Engineer: What is the target, and where is the site?

Analyst: It is the ribonuclease VapC from the Bacteroidota/Chlorobiota group. The site combines helices bearing aromatic side chains with loops that offer exposed backbone. All structures and binding outcomes here come from computation, not measurement.

Engineer: The target sequence is: MIVVDTDVVSAFWIRGGRTSVARQARKRDGDWVVPPLWRSEFRSVLRQYLVGGYVSLGQALWFAEKAEADLRGRERATGTADVLRLVERTGHSAYDCEYVALAEAEGARLVTGDRTVARLFPTTAVLLEDFAAGG

The starting nanobody, numbered sequentially rather than by an antibody scheme, is: QVQLQESGGGLVQAGGSLRLSCAASGSLSGIQEMDWDRQAPGKQRELVATISIAGETDYADSVKGRFTISRDNAKNTVYLQMNSLKPEDTAVYYCNALLLISADDWETYWGQGTQVTVSS

Modelled complex:
């Protein structure tokens, strides 16, 4: 079981340069867990594709529906204290700390597309490309 | 079901240009990528150019700088602009589309192909 961030979910569902690596990560461990925040973040990703003219509304709705169905029952809340303890320690975004706090609470790795998160939390977080390669 | 219709092939002199079109129709919601492949006589089919739903492109080394893939999302149409054509570009050009059906399932659809012939 691994916690994944929205960059990983997006790379998996919306084909781009990191889709192949996200698919390899899914093959290695397909038991994905996310905080509820992921829904709002994924909609923000889809907004960028919609406004940029890359996808139609029907396509964006398809991606949202499929990703939400795939992660149904896989959302886990984390406590405010755990998130804010990480914020106090690192000064890093509360949004990213929510993913890290969830991974710590579950005793799992966070697979992230964010190099900064991987550097700040090296015992918990691993870069997507490193995880896919076996690291 | 997805249908792909290629057009724009033909005979052209070396150094010339052609623009291929591939119009996609049907159930396109899960579309991930559209590609141009080609197959010259007696050779294996090779990837020429790709364009993802995210707008990222890639090219075979043999066509880099000469060919450009683009997408008109409103028309569900992908184009291949082929400039500085060489006799070795002579092939049947195939459009294909990759669609995601579910998290672990996808399908590939192919057009019938359009002939490009480059004369010396």
């Amino acid at each position: 079981m691994i916690v994944v961030d929205t960059d990983v979910v997006s790379a998996f569902w919306i084909r781009g340069g990191r889709t192949s690596v996200a698919r390899q990560a899914r093959k290695r461990d397909g038991d994905w867990v996310v905080p509820p925040l992921w829904r709002s973040e994924f909609r923000s990703v889809l907004r960028q594709y919609l406004v940029g003219g890359y996808v139609s509304l029907g396509q964006a709705l398809w991606f949202a529906e499929k990703a939400e169905a795939d992660l149904r029952g896989r959302e886990r809340a984390t406590g405010t204290a755990d998130v804010l303890r990480l914020v106090e320690r690192t000064g890093h975004s509360a949004y990213d700390c929510e993913y890290v706090a969830l991974a710590e609470a579950e005793g799992a790795r966070l697979v992230t597309g964010d190099r900064t998160v991987a550097r700040l939390f090296p015992t918990t977080a691993v870069l997507l490309e490193d995880f896919a390669a076996g690291g | 079901q997805v249908q792909l219709q290629e057009s724009g092939g033909g005979l052209v002199q070396a150094g010339g240009s052609l623009r291929l079109s591939c119009a996609a129709s049907g159930s396109l919601s899960g579309i991930q990528e559209m590609d141009w492949d080609r197959q010259a006589p007696g050779k294996q089919r090779e990837l020429v150019a790709t364009i993802s739903i995210a707008g990222e492109t890639d090219y075979a080394d043999s066509v880099k700088g000469r060919f450009t893939i683009s997408r008109d999302n409103a028309k569900n149409t992908v184009y291949l602009q082929m400039n500085s054509l060489k006799p070795e570009d002579t092939a049947v050009y195939y459009c294909n589309a990759l669609l995601l059906i579910s998290a672990d399932d996808w399908e590939t659809y192919w057009g019938q192909g359009t002939q490009v012939t480059v004369s010396s």

Each edit is to the nanobody and is compared with the incumbent, the best design so far. What does Gly55→Leu do in CDR2?

Analyst: It is predicted to be severely damaging. Glycine only grazes target Tyr54, and with leucine the complex cannot be placed reliably. Leucine may be too bulky, but there are no contacts to confirm that.

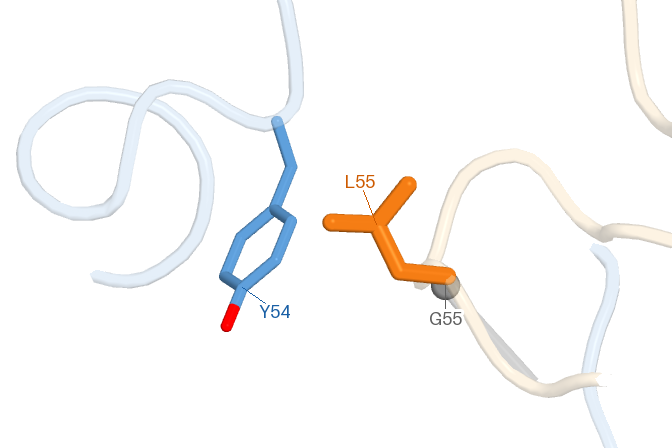
Gly55→Leu is shown beside target Tyr54, with the old side chain gray, the new one orange and target residues blue. Each close-up shows one of several predicted models, with close polar atoms joined by dashes; a bond that most other predictions lack is treated as absent in the text.

Engineer: What about Leu98→Phe in CDR3?

Analyst: This is predicted to be tolerated, with no gain. Leucine rests against target Arg15, whereas phenylalanine hardly reaches it, suggesting that this contact contributes little. Leucine stays.

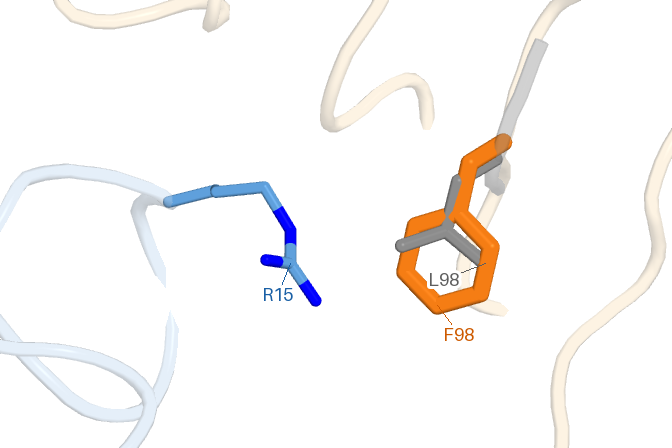
Leu98→Phe is shown with target Arg15.

Engineer: And Ala54→Leu in CDR2?

Analyst: The mutant is expected to be a stronger binder and becomes the incumbent. Alanine touches target Tyr49 and forms a backbone hydrogen bond with target Arg15. Leucine gives up that bond but nestles among target Ile14, Tyr49 and Tyr54. Binder Ser52 also loses its bond to the Arg15 backbone, while binder Ile53 trades target Ile14 for Phe63. Burying more nonpolar surface probably outweighs the lost bonds.

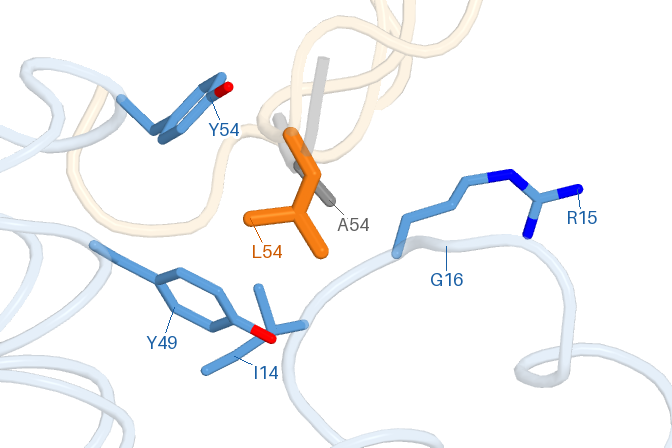
Ala54→Leu is shown with target Ile14, Arg15, Tyr49 and Tyr54.

Engineer: How does Ser29→Asp in CDR1 fare?

Analyst: It is predicted to be advantageous and joins Leu54 in the incumbent. Both serine and aspartate lie against target Trp62, and binder Ile31 now meets target Gln59. No salt bridge appears, so the benefit may come from a small shift of the loop.

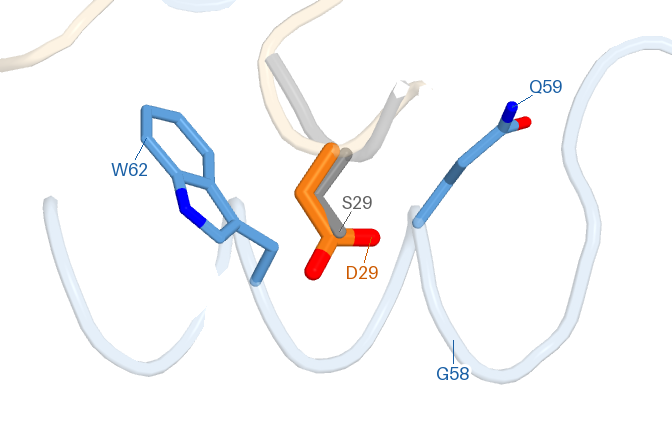
Ser29→Asp is shown with target Gly58, Gln59 and Trp62.

Engineer: What happens with Ile53→Val in CDR2?

Analyst: Predicted binding is essentially unchanged, so isoleucine remains. It contacts target Val55 and Phe63, while the shorter valine leans on target Arg15 instead. Either compact, branched side chain seems to serve.

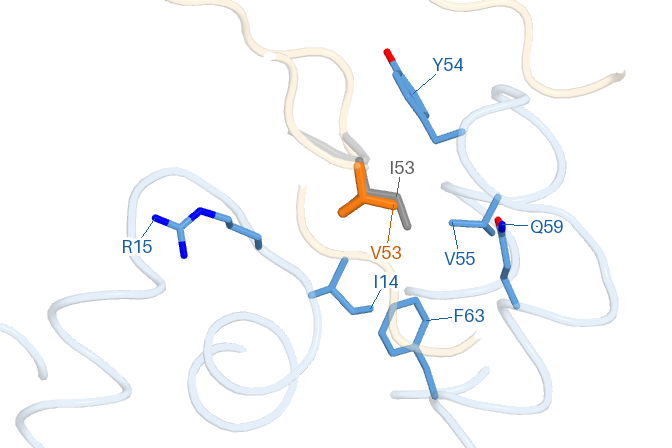
Ile53→Val is shown with target Arg15, Val55 and Phe63.

Engineer: And Ile31→Leu in CDR1?

Analyst: A stronger binder is expected, and the incumbent now carries Asp29, Leu31 and Leu54. Isoleucine sits against target Gln59, whereas leucine only brushes Gln59 and Phe63. However, the backbone of binder Leu28 gains a hydrogen bond to Gln59, and binder Trp106 reaches target Arg23. The gain looks indirect, perhaps because moving the side chain's branch lets CDR1 settle differently.

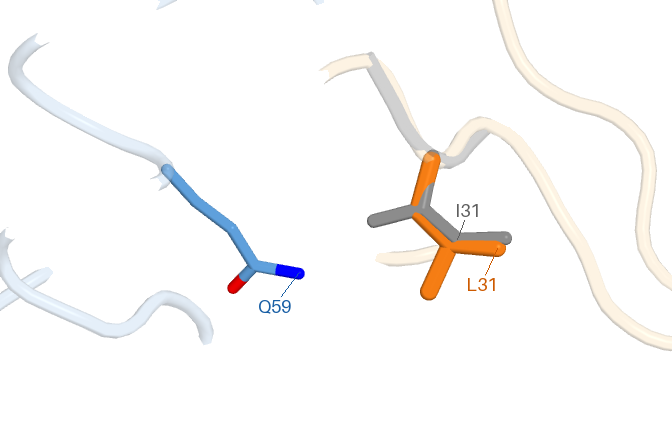
Ile31→Leu is shown with target Gln59.

Engineer: What does Leu54→Tyr do in CDR2?

Analyst: This mutant is expected to be a much weaker binder. The new ring keeps leucine's contacts with target Tyr49 and Tyr54 but loses target Ile14. A flat ring with a polar tip probably fits this hydrophobic patch less well.

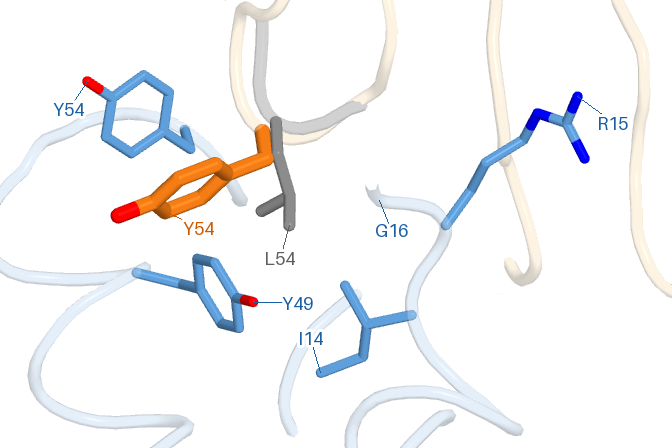
Leu54→Tyr is shown with target Ile14, Tyr49 and Tyr54.

Engineer: How about Leu100→Gly in CDR3?

Analyst: The edit is predicted to be highly damaging. Leucine lies against target Trp13 and Trp62, while glycine merely skims Trp62. Binder Gln32 loses its bond to the Trp13 backbone, and binder Leu54 leaves target Tyr54, although binder Asp29 picks up target Gly58. Removing a hydrophobic anchor seems to loosen the wider interface.

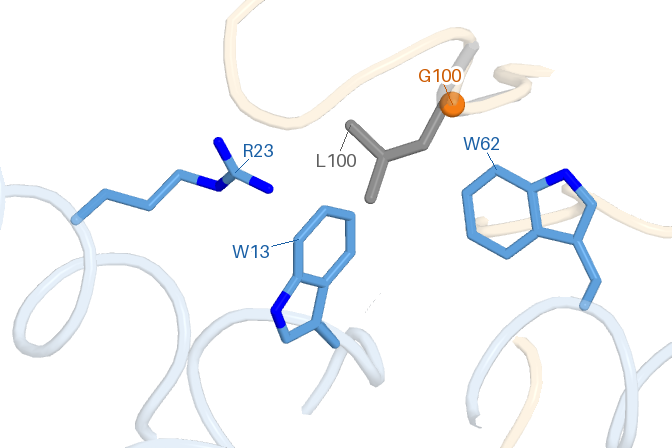
Leu100→Gly is shown with target Trp13, Arg23 and Trp62.

Engineer: And Leu54→Pro in CDR2?

Analyst: Here a far weaker binder is expected. Of leucine's partners on the target, proline keeps Tyr49 but loses Ile14 and Tyr54, and binder Glu56 no longer rests on target Gly16. Proline has less reach and constrains the backbone, and either could matter.

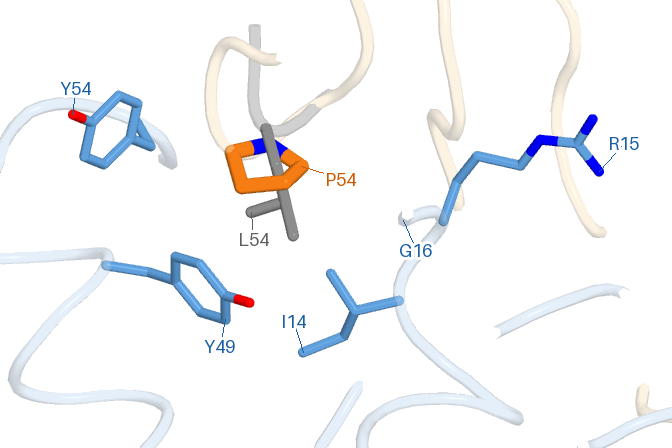
Leu54→Pro is shown with target Ile14, Gly16, Tyr49 and Tyr54.

Engineer: What comes of Glu56→Thr in CDR2?

Analyst: It is predicted to be tolerated, though no better, so glutamate stays. Glutamate touches target Gly16 and hydrogen-bonds to the backbone of target Gly17, while threonine makes no lasting contact. That bond may be worth little because water competes for it.

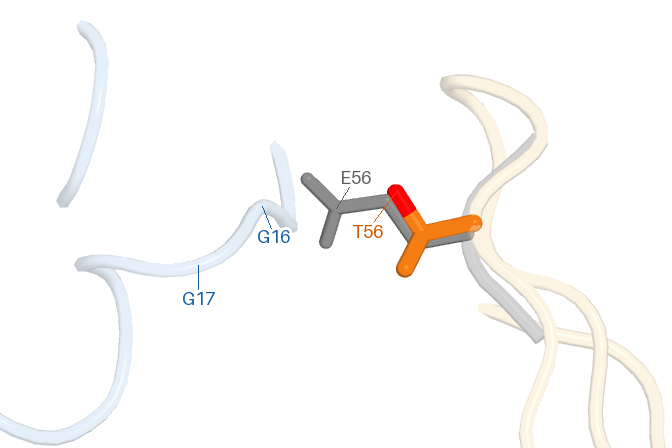
Glu56→Thr is shown with target Gly16 and Gly17.

Engineer: What about Ile53→Tyr in CDR2?

Analyst: That is predicted to be severely damaging. Isoleucine fits against target Val55 and Phe63, but tyrosine leaves no dependable binding arrangement to inspect. Since valine is accepted, the ring may simply be too large.

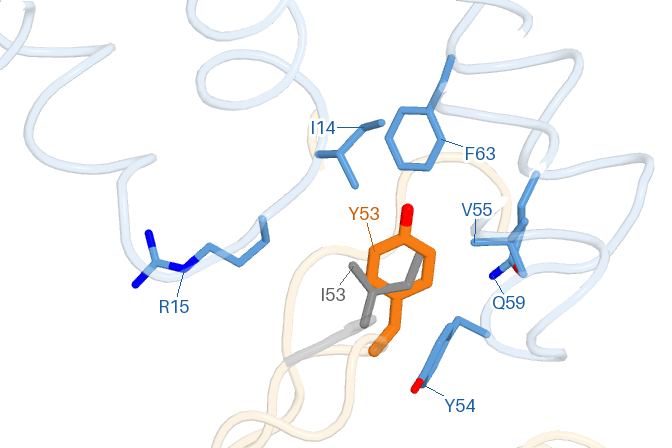
Ile53→Tyr is shown with target Ile14, Val55 and Phe63.

Engineer: How does Leu100→Phe in CDR3 compare?

Analyst: It is expected to be a much weaker binder. Phenylalanine keeps target Trp13 and Trp62 and adds target Phe12 and Arg23. Binder Gln32 gains a hydrogen bond to Arg23, but the backbone of binder Ala103 loses its own. The ring may disturb how CDR3 sits, so extra contacts need not mean a better fit.

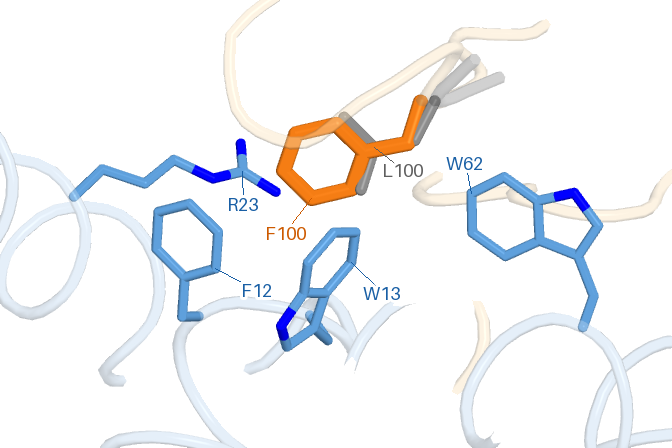
Leu100→Phe is shown with target Phe12, Trp13, Arg23 and Trp62.

Engineer: And Gly55→Thr in CDR2?

Analyst: Threonine is predicted to be tolerated without improving on the incumbent. It presses against target Tyr54, which glycine scarcely meets. Glycine is therefore apparently not essential, and leucine's trouble more likely reflects its size or shape.

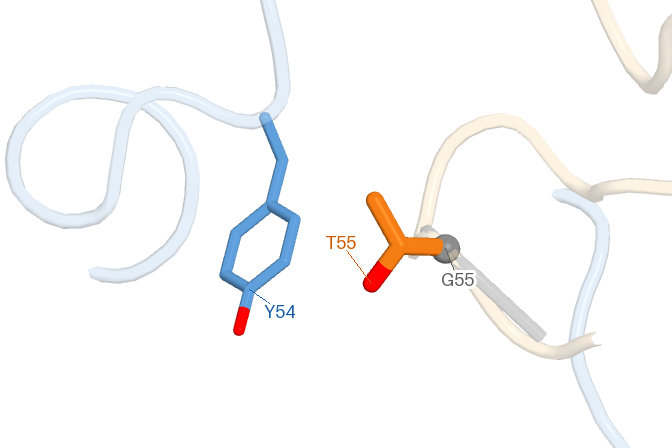
Gly55→Thr is shown with target Tyr54.

Engineer: What does Trp106→Gly do in CDR3?

Analyst: Binding is expected to stay about the same, and tryptophan is retained. Its ring lies against target Arg23, while glycine has no persistent partner. Aromatic rings can pair well with arginine, but this pairing appears dispensable.

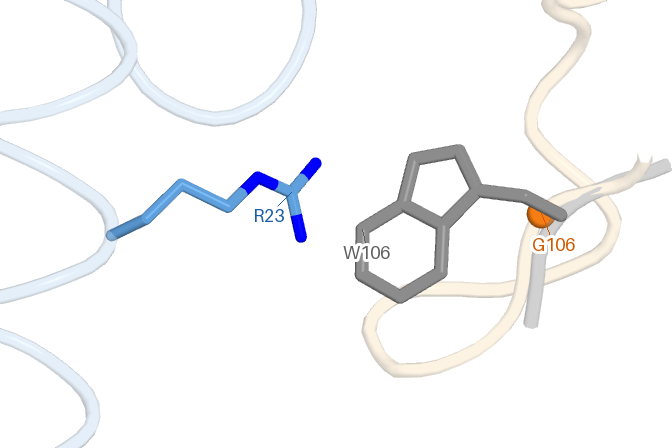
Trp106→Gly is shown with target Arg23.

Engineer: How about Gly30→Gln in CDR1?

Analyst: A large drop in binding is predicted. Glycine lightly touches target Trp62 and Phe63, while glutamine settles against Trp62. Binder Asp29 also gains target Gly58, and binder Leu98 gains target Arg15. These contacts do not explain the damage, though the loop may need glycine's backbone freedom.

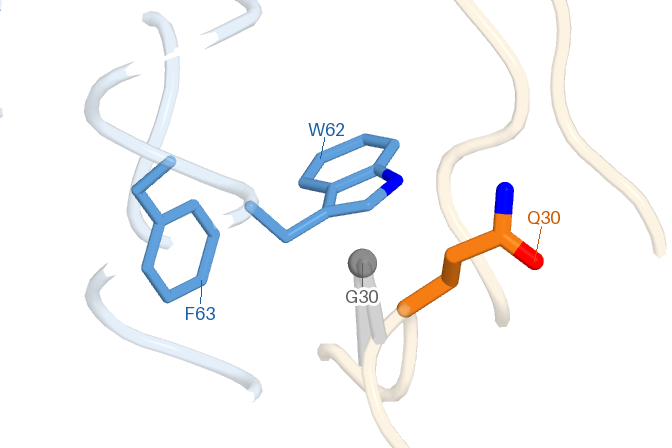
Gly30→Gln is shown with target Trp62 and Phe63.

Engineer: And Leu100→Arg in CDR3?

Analyst: The mutant is expected to be a weaker binder, though less drastically so than with glycine or phenylalanine. Arginine keeps target Trp13 and Trp62, and both touches target Phe12 and hydrogen-bonds to its backbone. Again, binder Ala103 loses its bond to target Arg23. Arginine's long stem may partly mimic leucine, while its charge is probably costly near Arg23.

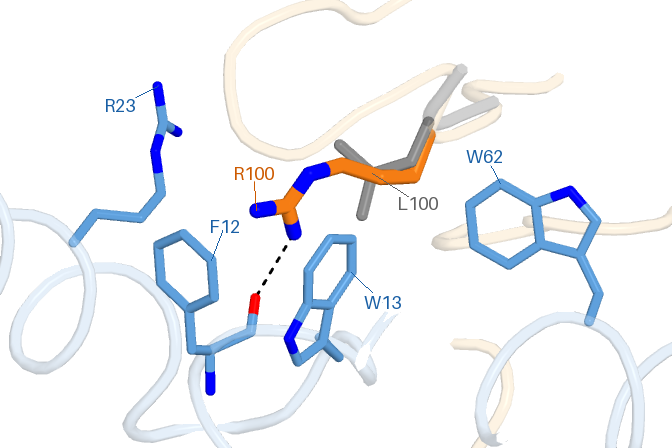
Leu100→Arg is shown with target Phe12, Trp13, Arg23 and Trp62.

Engineer: Which design is best overall?

Analyst: The incumbent, Ser29→Asp/Ile31→Leu/Ala54→Leu, is expected to be a far stronger binder than the start, and its interface is modelled with confidence. Its sequence is: QVQLQESGGGLVQAGGSLRLSCAASGSLDGLQEMDWDRQAPGKQRELVATISILGETDYADSVKGRFTISRDNAKNTVYLQMNSLKPEDTAVYYCNALLLISADDWETYWGQGTQVTVSS

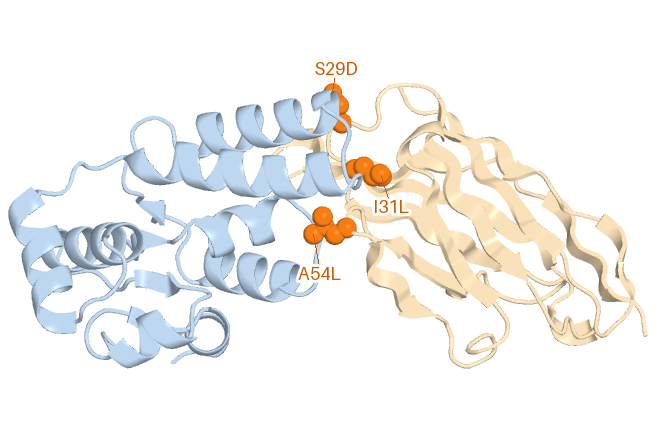
The final complex shows the target in pale blue, the binder in pale orange and the side chains that differ from the start as orange spheres.

Engineer: What does this target want from a binder?

Analyst: The predictions favor medium-sized aliphatic side chains against its aromatic patches: binder Leu54 against target Ile14, Tyr49 and Tyr54, and binder Leu100 against target Trp13 and Trp62. Binder position 53 suits isoleucine or valine, and 55 suits glycine or threonine. In CDR1 they favor Asp29, Gly30 and Leu31, with the Leu28 backbone bonded to target Gln59.

Polar contacts surround this core, although no edit tests these residues directly. Binder Gln32 bonds to the target backbone at Trp13 and Arg15, binder Glu33 forms a salt bridge with Arg15, and framework Arg71 and Asn73 hold the target backbone around Tyr54. The backbone of binder Ala103 bonds to target Arg23. Binder positions 56, 98 and 106 appear more forgiving.

On the binder, the predictions argue against tyrosine at 53 or 54, proline at 54, leucine at 55, glutamine at 30, and glycine, phenylalanine or arginine at 100.